A tryptophan at the end of a helix, followed directly by a glycine, marks this site on the target, a bacterial 1,4-dihydroxy-2-naphthoyl-CoA hydrolase. The binder is a nanobody, numbered sequentially along its chain. All structures and outcomes here are computed, and none has been tested in the laboratory.

Target sequence: MLSTTRRVEFRDTDAAGIMHFSAFFPMMESAEHELLRSWGMSVMPRERGPNDVTWPRVAATCDYLAAARFEDILAINVSVLKVGNSSVQYGFDFSRDETPIAKGTLTAVCCRLDTSGLTKVPIPDSVRQLMQG

Starting nanobody: QVQLVESGGGLVRTGGSLRLSCAASGSSSNDRPTKWYRQAPGLQREWIATILPNGRTVYASSVEGRFTGSRENEETVYLYLNNLEPEDTAVYYCEVILADTGDSYWGQGTQVTVSS

Here is the predicted structure of the unmutated complex.
Amino acid sequence: MLSTTRRVEFRDTDAAGIMHFSAFFPMMESAEHELLRSWGMSVMPRERGPNDVTWPRVAATCDYLAAARFEDILAINVSVLKVGNSSVQYGFDFSRDETPIAKGTLTAVCCRLDTSGLTKVPIPDSVRQLMQG
Amino acid sequence: QVQLVESGGGLVRTGGSLRLSCAASGSSSNDRPTKWYRQAPGLQREWIATILPNGRTVYASSVEGRFTGSRENEETVYLYLNNLEPEDTAVYYCEVILADTGDSYWGQGTQVTVSS
């Protein structure tokens, strides 16, 4: 689990200053990257070793519970909801002052990238231990 | 630029213990996950432990209960190898990952040899 914050910026809002529905997805991705970095991982390592993996997305959802406005500070709680053999689902809870704002998910698949392209592989033990802990 | 030095390897008898260290310089941040690996001759590098900045540790099943990782300070992480067996003979490496960039750095390795 990871807790982080994001400010609703002008670029995230419509003309009335209300956060656009699509702005939640970049925030979820950034928060997922923070979780991975806290584990000593990158979604795409610059220099790959023989056991390095990457995490293409296969699904994303977001349910909108209340409006967020320009300058709001959103708390984002990131958790691992499900771990399969090669897949992981992350959950994201957005709140403002403990008021629920939105609830999202991202599903990623563990792959190795080589000269022949992406190949789905089982989640490495090192990563599985971090996801289940 | 981070530079890593592993140390503490050596020759030890079966059942013995060693303390390996991973010393990092060139960064003052303690938000640096540290991973330990080992590589026996002719085999691929094997992950054995991860020590997170917050003190959480995870281990490969092959070493759980025998090896213990800890953070000494901002620059140094230890790996305590207990109840060593000949199968533990390998070069041991640490990898440090910078939390802000995701860049990883490796040391040159330290040899551990366990005699029967």
């Amino acid at each position: 689990m990871l807790s982080t914050t994001r400010r609703v910026e002008f670029r995230d809002t419509d003309a009335a200053g209300i956060m656009h529905f699509s702005a939640f997805f970049p925030m979820m991705e950034s928060a997922e990257h923070e979780l991975l970095r806290s584990w000593g991982m990158s979604v795409m390592p610059r220099e790959r070793g023989p056991n390095d993996v990457t995490w293409p997305r296969v699904a994303a959802t977001c349910d909108y519970l209340a409006a967020a406005r320009f300058e709001d500070i959103l708390a984002i709680n990131v958790s691992v909801l499900k771990v399969g053999n090669s897949s992981v689902q992350y959950g994201f809870d957005f709140s403002r002052d403990e008021t629920p704002i939105a609830k999202g998910t991202l599903t990623a698949v563990c792959c190795r990238l080589d000269t022949s392209g992406l190949t789905k592989v089982p989640i490495p033990d090192s990563v599985r231990q971090l996801m289940q802990g | 630029q981070v530079q890593l030095v592993e140390s503490g390897g050596g020759l030890v008898r079966t059942g013995g213990s060693l303390r390996l260290s991973c010393a990092a310089s060139g960064s003052s941040s303690n938000d640096r996950p540290t991973k330990w690996y080992r590589q026996a001759p002719g085999l691929q590098r094997e992950w054995i432990a991860t020590i997170l900045p917050n003190g959480r540790t995870v281990y490969a099943s092959s070493v759980e209960g025998r090896f213990t990782g800890s953070r000494e300070n901002e620059e140094t992480v230890y790996l305590y190898l207990n109840n060593l067996e000949p199968e533990d003979t390998a070069v041991y490496y640490c990898e440090v990952i910078l939390a802000d960039t995701g860049d990883s750095y490796w040391g040159q390795g330290t040899q551990v040899t366990v005699s029967s």

At the start, binder P33, K35, L52 and I97 gather around that pair, target W39 and G40. Binder W47, R56 and V58 meet the target's C-terminal stretch, from D125 to G133. Each round makes replacements in the best design so far.

Round 1. Binder P33 in CDR1 rests against target W39 and G40, while T101 in CDR3 grazes target R46. How does P33Y/T101W fare?

Result: A large predicted loss. The nanobody can no longer be placed reliably. Tyrosine may be too bulky for the space proline fills, but the new tryptophan could share the blame.

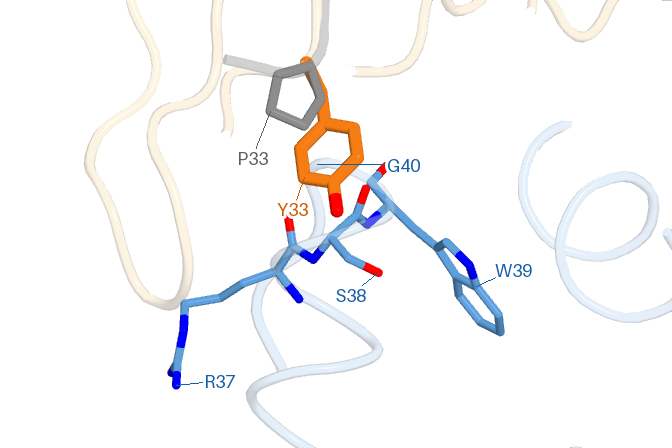
P33Y laid onto the earlier pose near target R37, S38, W39 and G40, with the old side chain gray, the new one orange and target residues blue. Here and below, any dashes link polar atoms that lie close in one sampled model; the text counts only contacts that most of the models share.

Round 2. Binder I97 in CDR3 lies against target G40. What comes of the polar replacement I97Q?

Result: The prediction is essentially unchanged, and isoleucine stays. Glutamine only brushes target G40 and D52, while binder W47 gains contact with target Q129. These small shifts may offset each other.

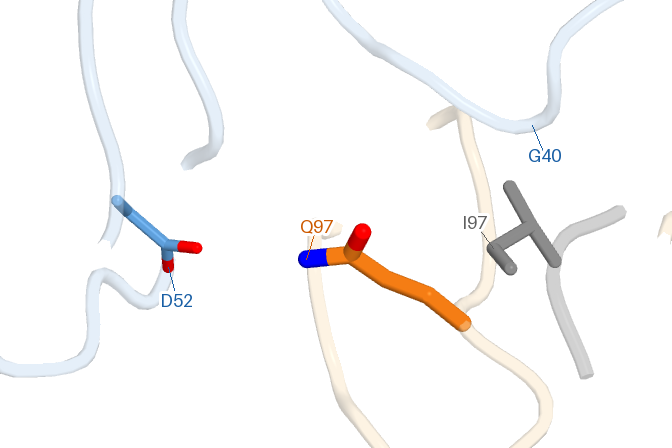
I97Q with target G40 and D52.

Round 3. In CDR2, binder T50 has no consistent target contact and Y59 just reaches target Q129. What does T50A/Y59R do?

Result: The pair is strongly disfavored by the calculation, and no dependable binding arrangement emerges. The sparse original contacts do not explain this, and the two effects cannot be separated.

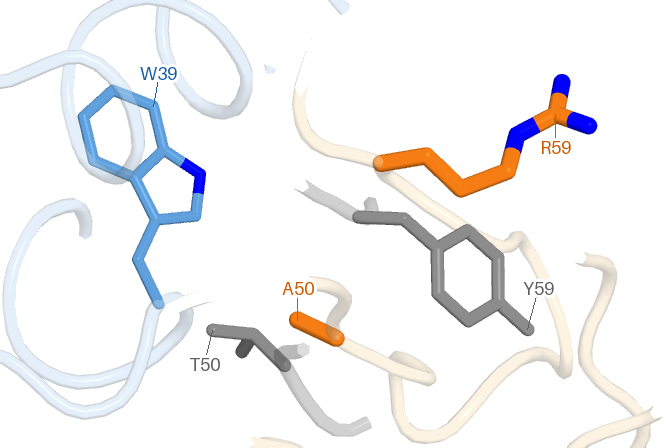
T50A/Y59R with target W39.

Round 4. Binder V58 in CDR2 sits against target Q129 and L130, and Y59 skims Q129. How does V58H/Y59T compare?

Result: It is a far poorer predicted binder, with an uncertain position on the target. The larger, more polar histidine may fit badly beside target L130, or losing the tyrosine may be the problem.

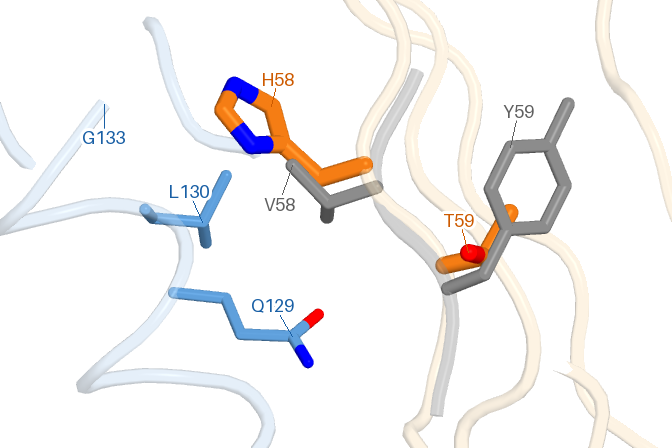
V58H/Y59T with target Q129, L130 and G133.

Round 5. Binder A99 in CDR3 lightly touches target R37. Does A99N, which adds an amide, make a difference?

Result: The calculation is indifferent, so alanine remains. Asparagine touches R37 just as lightly, apparently without putting its amide to use.

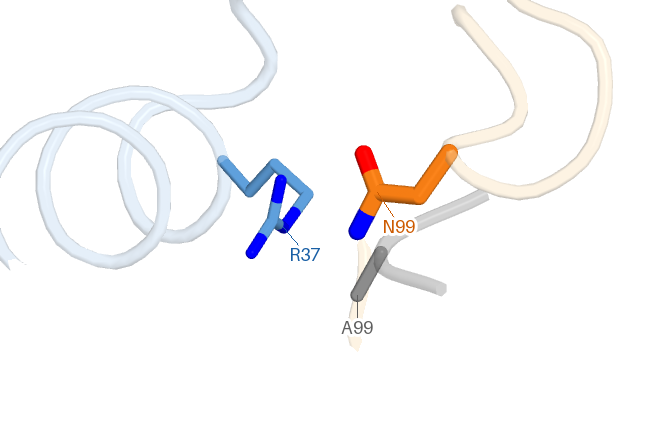
A99N with target R37.

Round 6. Binder D103 in CDR3 forms a salt bridge with target R46. What happens when D103L removes the charge?

Result: Predicted binding holds about level, and aspartate is retained. Leucine lies against target R46 and E47. Either that contact compensates, or the salt bridge contributes little, as is common for charge pairs exposed to water.

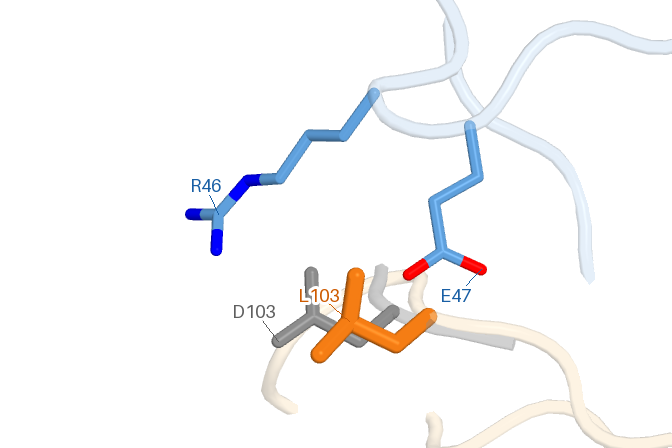
D103L with target R46 and E47.

Round 7. Binder T50 lacks a steady partner, whereas V58 contacts target Q129 and L130. What follows from T50M/V58G?

Result: A predicted loss, with no well-defined complex. Methionine may crowd its neighbors, or glycine may loosen the backbone and give up useful contact.

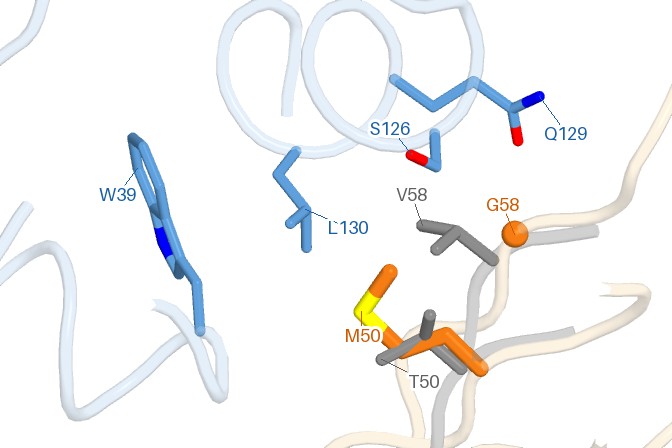
T50M/V58G with target W39, S126, Q129 and L130.

Round 8. Binder A99 is in marginal contact with the positively charged target R37. How does the negatively charged A99D perform?

Result: It is computed to be roughly neutral and is not adopted. Binder W47 picks up target Q129, but aspartate forms no salt bridge and still only grazes R37. Opposite charges probably need a better geometry than this position offers.

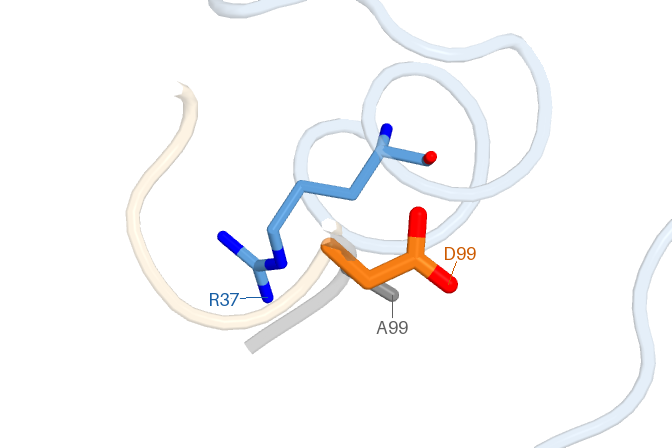
A99D with target R37.

Round 9. Binder Y59 makes only glancing contact with target Q129. What is the effect of Y59L alone?

Result: It is computed to be unfavorable, and the nanobody's placement becomes unreliable. Designs with arginine, threonine or leucine here all lose ground, which suggests that tyrosine supports the binder's own structure around CDR2.

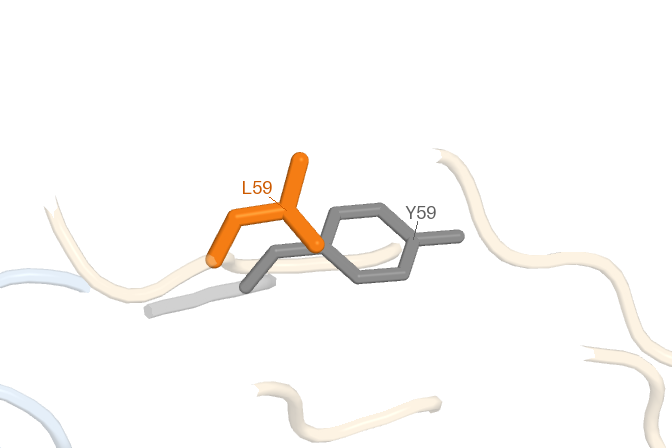
Y59L, with no target residue near enough to be drawn.

Round 10. The best design so far is still the starting one, with binder I97 against target G40. What does I97Y bring?

Result: A large predicted gain, and the replacement is carried forward. Tyrosine spreads across target G40, M41 and S42. Binder W47 and A99 settle against target Q129 and R37 respectively, and binder T101 gains a backbone hydrogen bond to target R46. Glycine leaves the target's backbone accessible, and a broad, flat ring plausibly covers it better than isoleucine or glutamine.

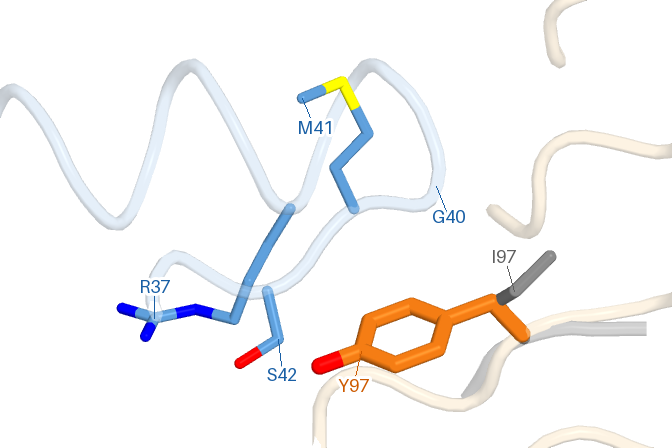
I97Y with target R37, G40, M41 and S42.

Round 11. Binder L52 in CDR2 nestles against target W39 and L130. How does the design respond to L52P?

Result: It becomes a much poorer predicted binder, with no trustworthy placement. Proline probably withdraws nonpolar contact from both residues, and its constrained backbone may distort CDR2.

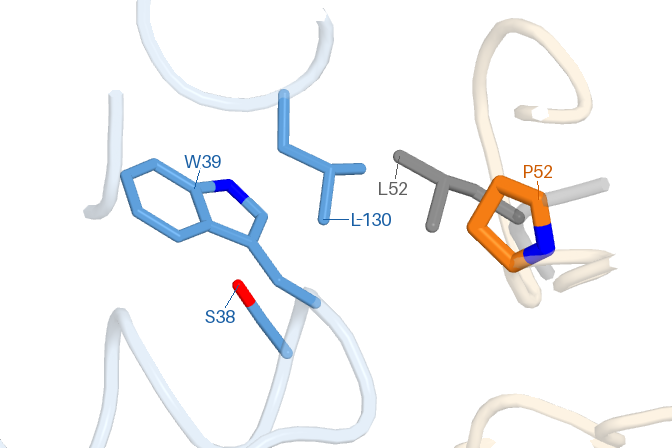
L52P with target S38, W39 and L130.

Round 12. Binder Y97 covers target G40, M41 and S42. Where does Y97V leave the design?

Result: Valine is disfavored by the calculation, so tyrosine stays. The short side chain reaches only G40, supporting the idea that coverage of this loop matters more than hydrophobicity alone.

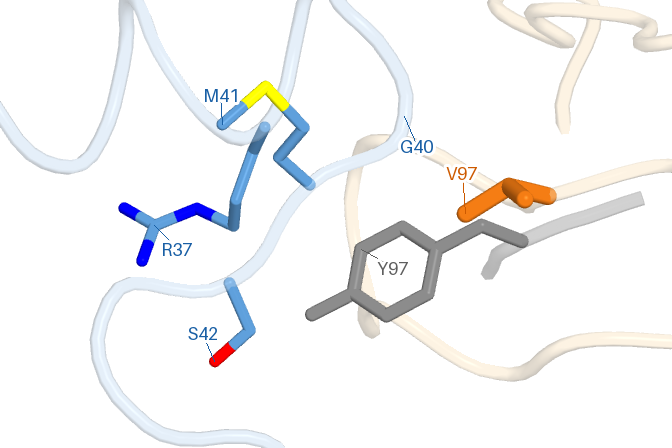
Y97V with target R37, G40, M41 and S42.

Round 13. Binder P53 in CDR2 brushes target S38. What does P53A change?

Result: The variant is a better predicted binder and becomes the best design so far. Alanine has no consistent target contact, so contacts do not explain the gain. Releasing proline's constraint may let CDR2 sit more comfortably.

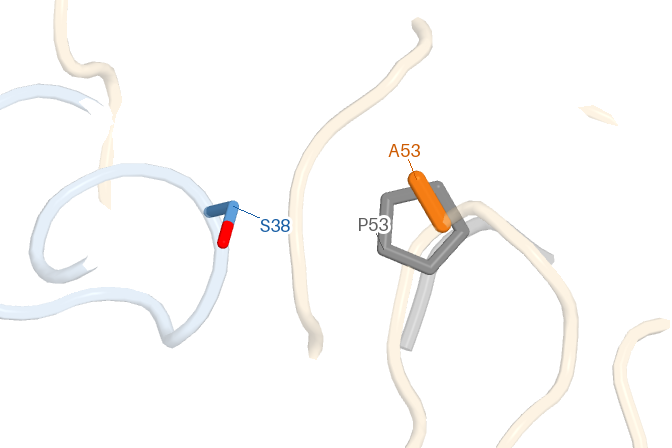
P53A with target S38.

Round 14. Binder R56 in CDR2 hydrogen-bonds to the backbone of target L130 and leans on G133, while binder D100 in CDR3 has no regular partner. How does R56K/D100R turn out?

Result: A predicted loss, and the pair is dropped. Lysine contacts target G133 and bonds to its backbone instead of L130's, while the new arginine finds no steady contact. The shifted bond or the charge reversal in CDR3 could be responsible.

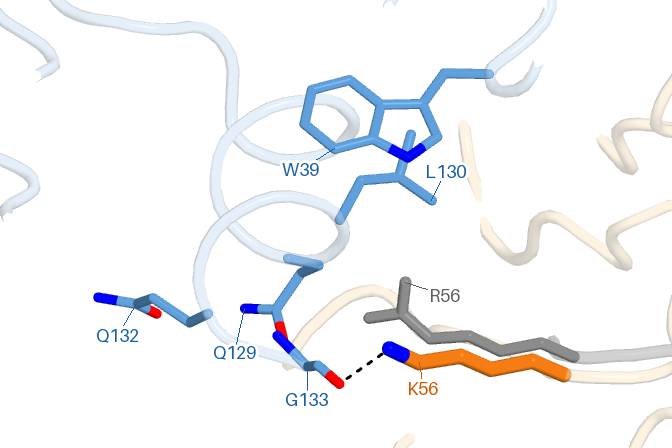
R56K with target W39, Q129, L130, Q132 and G133.

Round 15. Binder R56 still engages target L130 and G133, and V58 lies against target Q129 and L130. What about R56K/V58A?

Result: This pair is favored by the calculation and is kept. Lysine rests on target L130 and hydrogen-bonds to the backbones of L130 and Q132, while alanine keeps the Q129 contact. Binder Y59 gains a backbone hydrogen bond to target Q129, and binder P33 reaches target S38. In exchange, binder W47 loses target D125 and Q129, and Y97 loses its packing against target M41. The smaller alanine may let CDR2 and the lysine settle differently, though neither replacement is tested alone.

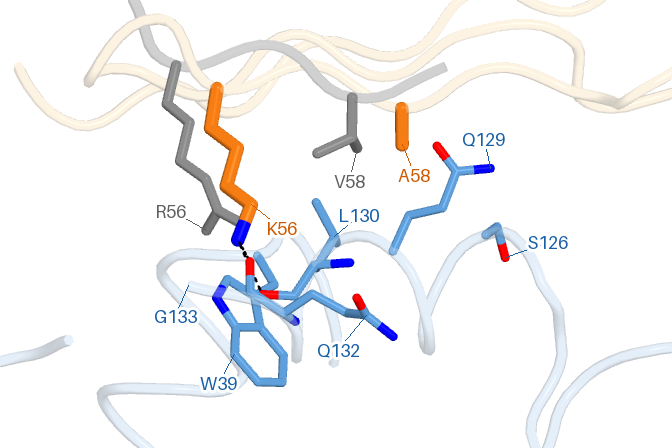
R56K/V58A with target W39, S126, Q129, L130, Q132 and G133.

The best design overall carries P53A/R56K/V58A/I97Y. It is a far better predicted binder than the start, and its interface is modelled with confidence.

Final nanobody: QVQLVESGGGLVRTGGSLRLSCAASGSSSNDRPTKWYRQAPGLQREWIATILANGKTAYASSVEGRFTGSRENEETVYLYLNNLEPEDTAVYYCEVYLADTGDSYWGQGTQVTVSS

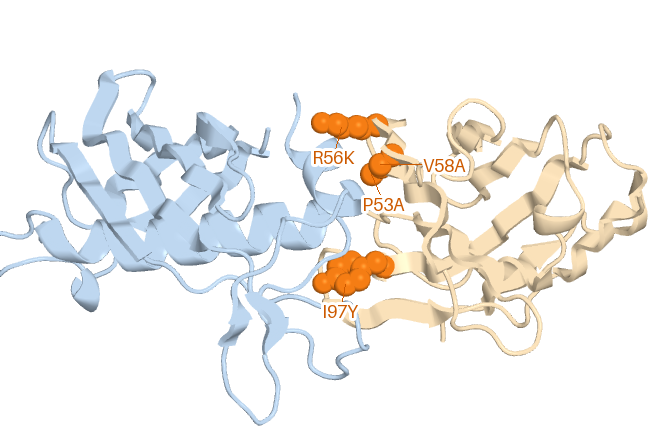
The whole final complex, with the target pale blue, the binder pale orange and side chains that differ from the start as orange spheres.

The predictions favor a binder that holds both the region around target W39 and the C-terminal stretch. The clearest preference is for tyrosine at binder position 97, which in the final model lies against target R37 and G40 and hydrogen-bonds to the M41 backbone. Nearby, the binder's compact P33 covers target S38 through G40, K35 bonds to the G40 backbone, and nonpolar L52 bridges target W39 and L130.

Toward the target's C-terminus, the predictions favor lysine at binder position 56, donating hydrogen bonds to the target backbone, paired with a small alanine at 58. They also favor alanine at 53 and keeping tyrosine at 59. Polar replacements at 99 and leucine at 103 offer no computed advantage in the starting design. The changes to avoid are proline at 52, valine at 97 and leucine at 59. Bulky residues at 33 and 101, replacements at 50, histidine or glycine at 58 and arginine at 100 are also suspect, though each is disfavored only as part of a pair.